The surface this binder covers on ThiS, a thiamine biosynthesis protein from Neorickettsia, is made largely of strands and their adjoining loops. The binder is an antibody Fv, with each chain numbered sequentially. Every structure and outcome here is a computed prediction, and none comes from an experiment.

Target: MSDKEKIIINVNGDNIAVEPGTTLSDLVHLLKLDTSQMAVELNQIIIPRSLYGEHVLKAGDSVEIVEFVGGG

Starting binder: VH: EVQLVESGGGLVQPGGSLRLSCVASGFTIGLKTMNWVRQAPGKGLEWLSYIVRGSDETYYADSVKGRFTISRDNAKNSMYLQMNSLRAEDTAVYYCVRSGLFIIDEDFVQWLDSWGQGTLVTVSS VL: DIVMTQSPLSLPVTPGEPASISCRSSQSLVFNGYNALDWYLQKPGQSPQLLIYLASNRASGVPDRFSGSGSGTDFTLKISRVEAEDVGVYYCMQSLDLPTFGQGTRLEIK

At the outset, heavy CDR-H3 runs alongside target D14 to A17, pairing backbone to backbone. Heavy K32 and R53 form salt bridges with target D14, heavy D105 forms one with target K6, and heavy L31 rests against target I65 and E67. Each round edits the parent sequence, the best design so far.

What happens with heavy G54D/F102V? The variant is a far poorer predicted binder, and it cannot be placed reliably on the target. Heavy G54, in CDR-H2, had no lasting contact, but heavy F102, in CDR-H3, lay against target I8 and N15. Valine may be too short to replace that ring, though either edit could be responsible.

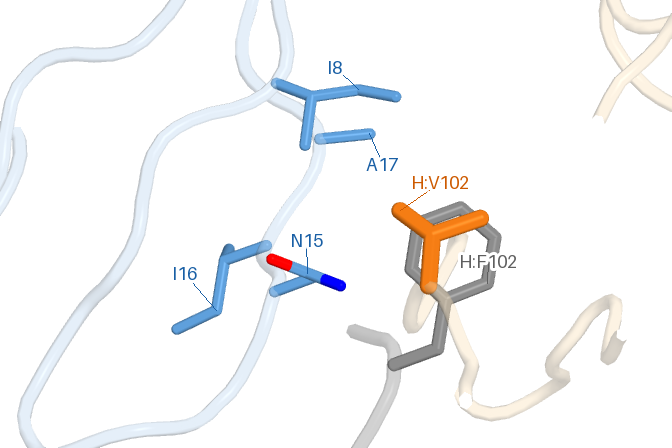
Heavy F102V beside target I8, N15, I16 and A17, with the old side chain gray, the new one orange and target residues blue. Only one of the repeated predictions is pictured each time, with dashes for its possible hydrogen bonds; a bond that most other predictions lack is treated as absent in the text.

How does heavy F102I/I103Y fare? It scores far below the parent sequence, with an uncertain binding position. Heavy I103 had hydrogen-bonded to the backbone of target N15 and A17 while touching target I16. Moving the aromatic ring one place along probably spoils the side-chain fit that supports this pairing.

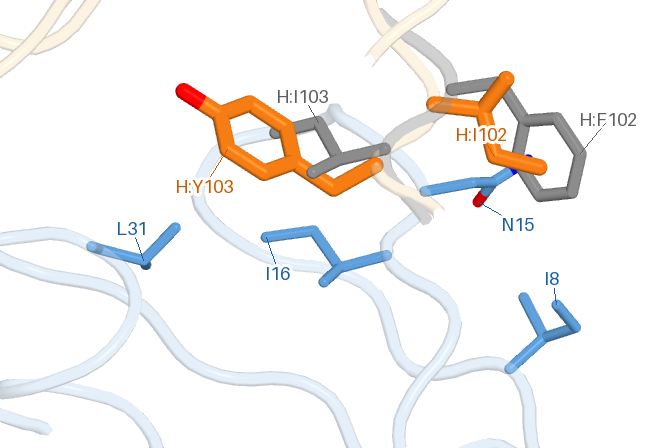
Heavy F102I/I103Y with target I8, N15, I16 and L31.

What about heavy S99A? The modelled interaction gets stronger, and the edit joins the parent sequence. Serine and alanine both just graze target D14, so contacts do not explain the gain. Dropping the hydroxyl might suit the base of CDR-H3.

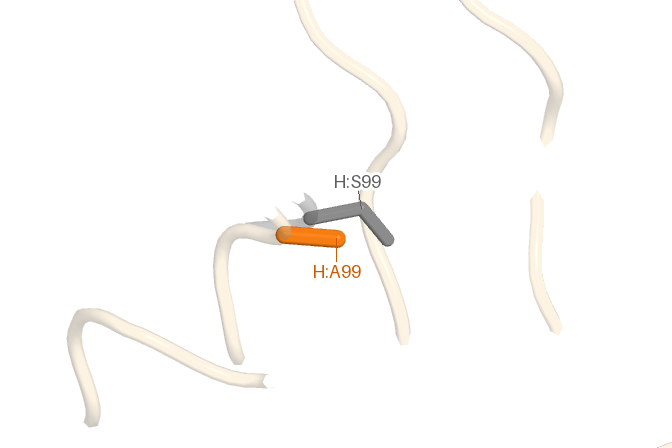
Heavy S99A, with no target residue close enough to draw.

What does heavy R53Q do? It is predicted to destabilize the complex greatly. The CDR-H2 arginine had a salt bridge with target D14, whereas glutamine holds no steady contact. A shorter, neutral side chain apparently cannot stand in for the long, positive one.

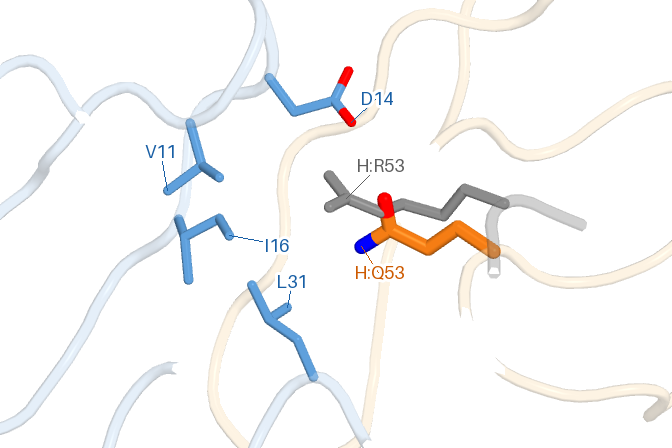
Heavy R53Q near target V11, D14, I16 and L31.

Where does heavy L101R/F102N lead? The modelled interaction becomes far weaker, and no dependable arrangement emerges. Heavy L101 had leaned on target D14, with backbone hydrogen bonds to it and to target N15. Together with the loss of the ring over target I8, this turns two hydrophobic CDR-H3 positions polar, which may undermine the loop's fit.

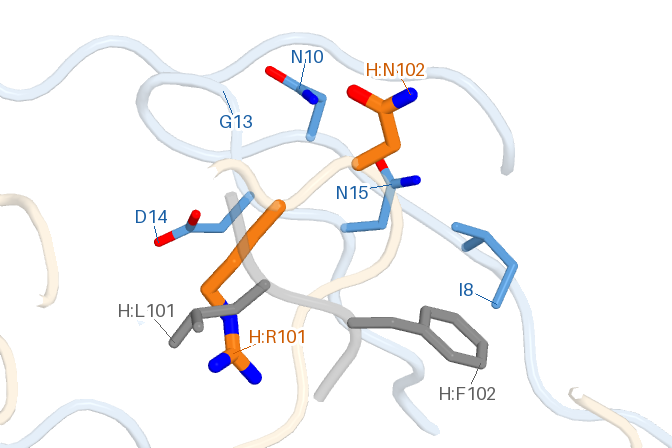
Heavy L101R/F102N laid onto the earlier design's pose, with target I8, G13, D14 and N15.

And heavy L101K on its own? This is predicted to be very harmful, leaving the binder's placement in doubt. Lysine might seem a natural partner for target D14, but leucine's compact nonpolar shape probably supports the backbone pairing better. A nearby opposite charge does not guarantee a useful salt bridge.

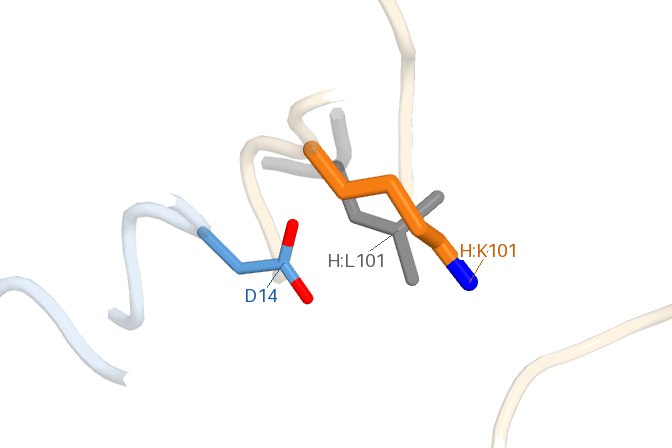
Heavy L101K next to target D14.

How does heavy K32L/G100V compare? It scores far below the parent sequence and has no trustworthy docking position. Heavy K32, in CDR-H1, had both a salt bridge to target D14 and a hydrogen bond to the backbone of target N12, and leucine's side chain can make neither. Heavy G100 had only brushed target G13 and D14, and valine's share of the loss is unknown.

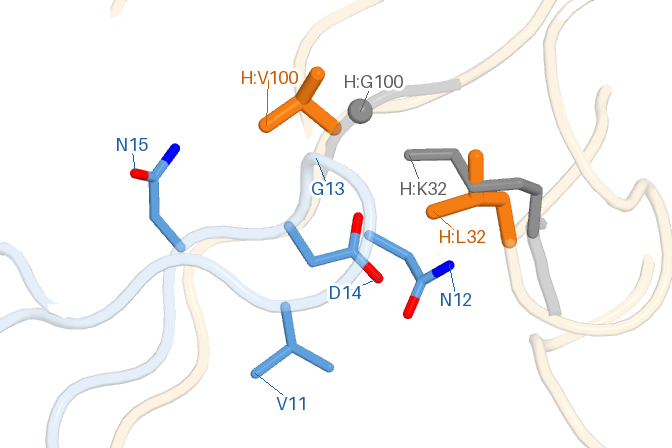
Heavy K32L/G100V with target V11, N12, G13, D14 and N15.

What comes of heavy G100P? The result is a much poorer predicted binder. Proline skims target G13 and D14 just as glycine did, so the contacts offer no explanation. Its ring restricts the backbone and removes an amide hydrogen, which could strain CDR-H3 just before the paired stretch.

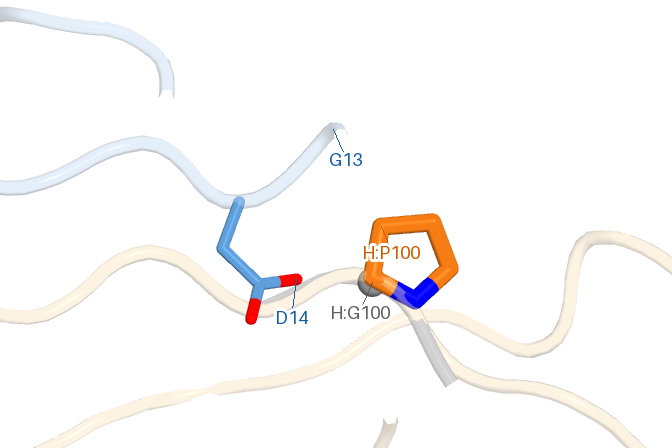
Heavy G100P beside target G13 and D14.

What follows from heavy K32I/D105W? The pair is predicted to destabilize the complex severely, and the model finds no convincing placement. Heavy K32 had paired with target D14, and heavy D105 with target K6. Neutral replacements can form neither salt bridge, a plausible cause, although the two losses cannot be separated.

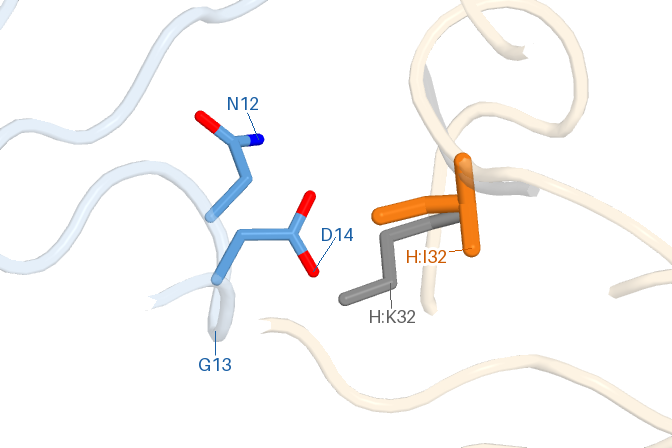
Heavy K32I laid onto the earlier design's pose, near target N12, G13 and D14.

What is the effect of heavy T28I/G100L? The variant is a better predicted binder, and both edits enter the parent sequence. In CDR-H1, heavy I28 lies against target E67, where threonine had no stable contact. Heavy L100 settles onto target G13, which glycine only grazed. Both add nonpolar surface, and either may supply the gain. Unlike proline or the beta-branched valine, leucine may add bulk without constraining the backbone much. In this design, heavy R53 only lightly touches target D14 and L31.

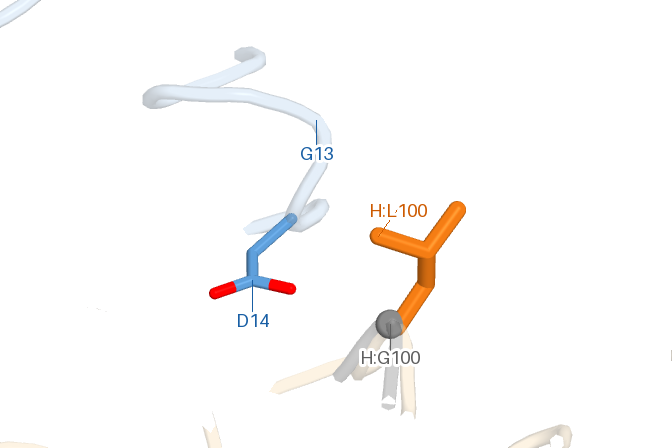
Heavy G100L with target G13 and D14.

How does the complex respond to heavy K32E/R53Q? The modelled interaction gets much weaker, with no reliable binding geometry. Glutamate cannot reproduce lysine's bonds to target N12 and D14, and it probably repels that aspartate. Heavy R53Q was already costly alone in an earlier parent sequence, so the charge reversal need not be the whole story.

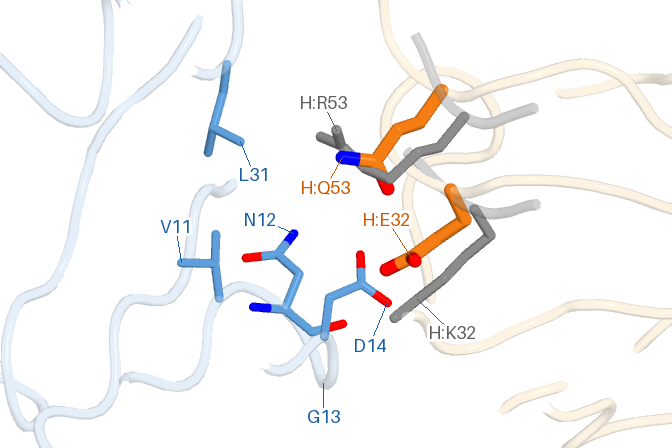
Heavy K32E/R53Q among target V11, N12, G13, D14 and L31.

What does heavy V52A bring? It is predicted to be harmless, scoring about level with the parent sequence, which stays as it is. Neither residue makes sustained contact with the target, so this CDR-H2 position seems to tolerate a smaller side chain.

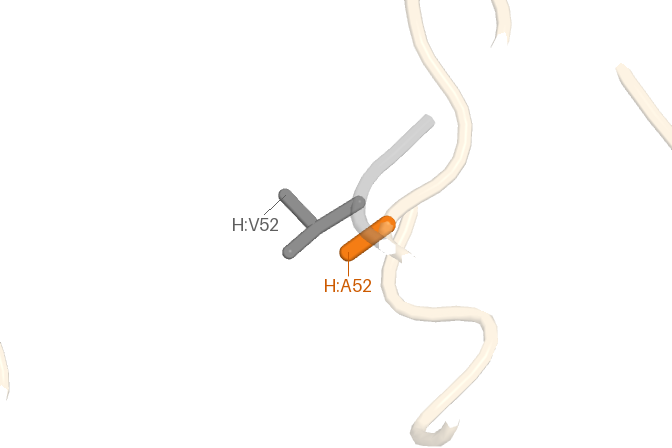
Heavy V52A, with no target residue within drawing range.

How do things stand with heavy L31F/R53N? The variant scores far below the parent sequence. Phenylalanine touches target I65 as leucine did, while asparagine keeps a faint contact with target D14 and no longer reaches target L31. Such small shifts hardly explain the drop. The ring may fit poorly, or arginine's length and charge may matter even without a steady salt bridge.

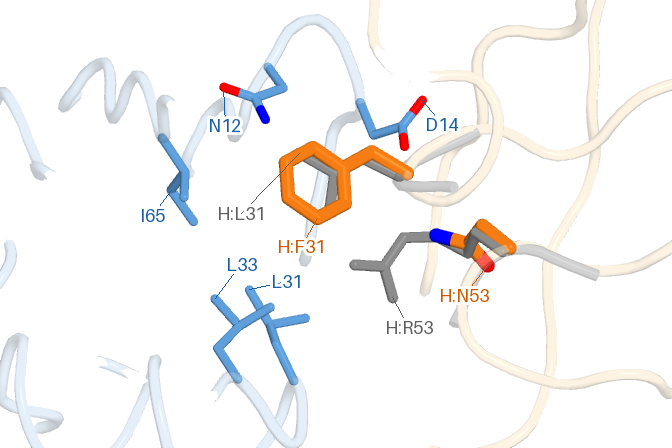
Heavy L31F/R53N with target N12, D14, L31, L33 and I65.

What of heavy I103F/D105W? These edits are predicted to be very harmful, and the binder's position becomes uncertain. A ring replaces the isoleucine that sat against target I16, and tryptophan replaces the acidic partner of target K6. Crowding or lost charge pairing could be the cause, but neither edit is tested alone.

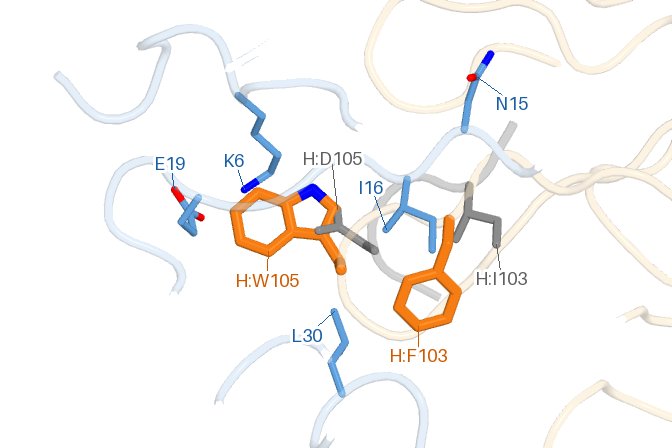
Heavy I103F/D105W near target K6, N15, I16, E19 and L30.

What results from heavy I28R/W111F? The modelled interaction weakens sharply. Arginine keeps the contact with target E67 and adds a salt bridge, while phenylalanine loses the slight touch that heavy W111 had with target N15. An exposed salt bridge may be worth little, or tryptophan may brace CDR-H3 from within; the contacts alone do not account for the fall.

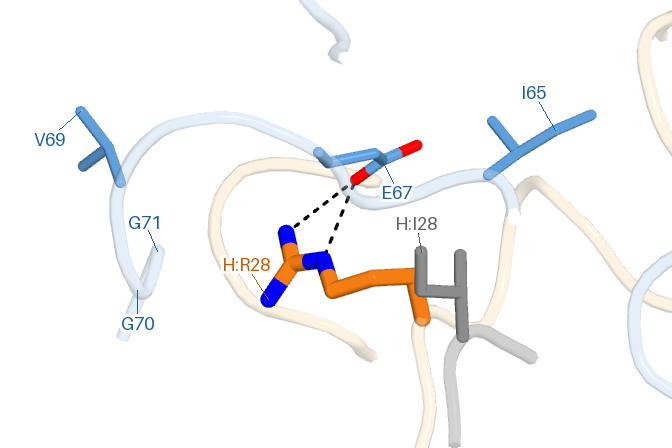
Heavy I28R with target I65, E67, V69, G70 and G71.

How does heavy T33N with light N32Y turn out? The combination is predicted to stabilize the complex, and both edits are kept. Neither position, in CDR-H1 and CDR-L1 respectively, contacts the target steadily before or after. Elsewhere, heavy R53 gains a hydrogen bond to the backbone of target L31, and heavy I104 gains contact with target K6. The effect is probably indirect, through loop positioning, and cannot be assigned to one edit.

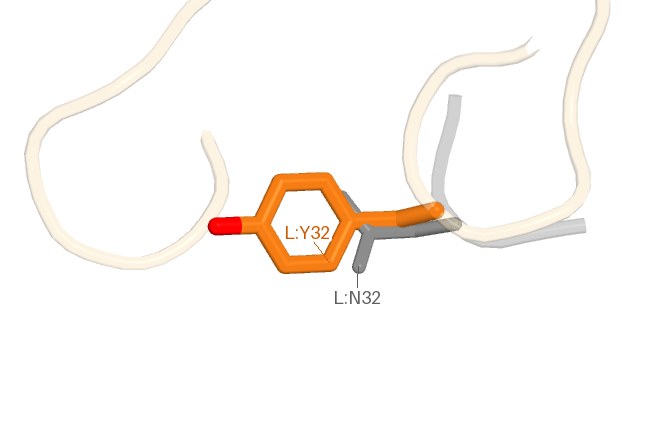
Light N32Y, with no target residue near enough to show.

The best design overall carries heavy T28I/T33N/S99A/G100L and light N32Y. It is a far better predicted binder than the starting design, and its interface is modelled with confidence.

Final binder: VH: EVQLVESGGGLVQPGGSLRLSCVASGFIIGLKNMNWVRQAPGKGLEWLSYIVRGSDETYYADSVKGRFTISRDNAKNSMYLQMNSLRAEDTAVYYCVRALLFIIDEDFVQWLDSWGQGTLVTVSS VL: DIVMTQSPLSLPVTPGEPASISCRSSQSLVFYGYNALDWYLQKPGQSPQLLIYLASNRASGVPDRFSGSGSGTDFTLKISRVEAEDVGVYYCMQSLDLPTFGQGTRLEIK

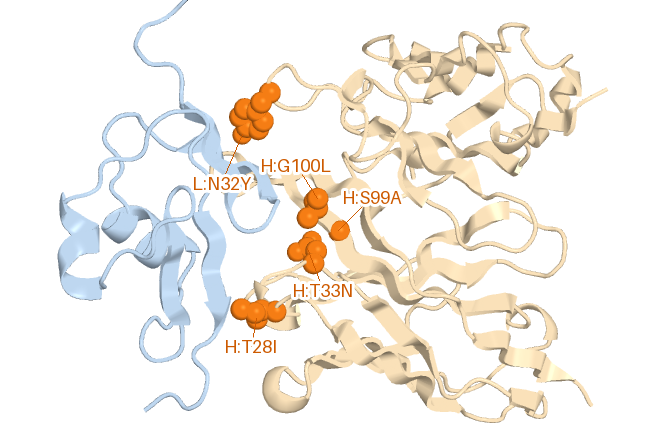
The whole final complex, with the target pale blue, the binder pale orange and side chains that differ from the start as orange spheres.

For this target, the predictions favor a hydrophobic CDR-H3 paired with the backbone from target D14 to A17. Heavy L101 lies on target D14, heavy F102 covers target I8 and N15, heavy I103 meets target I16, and heavy I104 meets target K6 and A17. Around this core, they favor lysine at heavy 32 for target N12 and D14, a long arginine at heavy 53 reaching target L31, and aspartate at heavy 105 opposite target K6. Aliphatic side chains appear to suit the margins, with heavy I28 against target V66 and E67, heavy L31 against target I65, and heavy L100 against target G13, supported by a small alanine at heavy 99.

The predictions argue against proline at heavy 100, positive charge at heavy 101 and shorter neutral residues at heavy 53. On the less direct evidence of paired edits, they also discourage losing the ring at heavy 102, adding one at heavy 103, or removing the charges at heavy 32 and 105.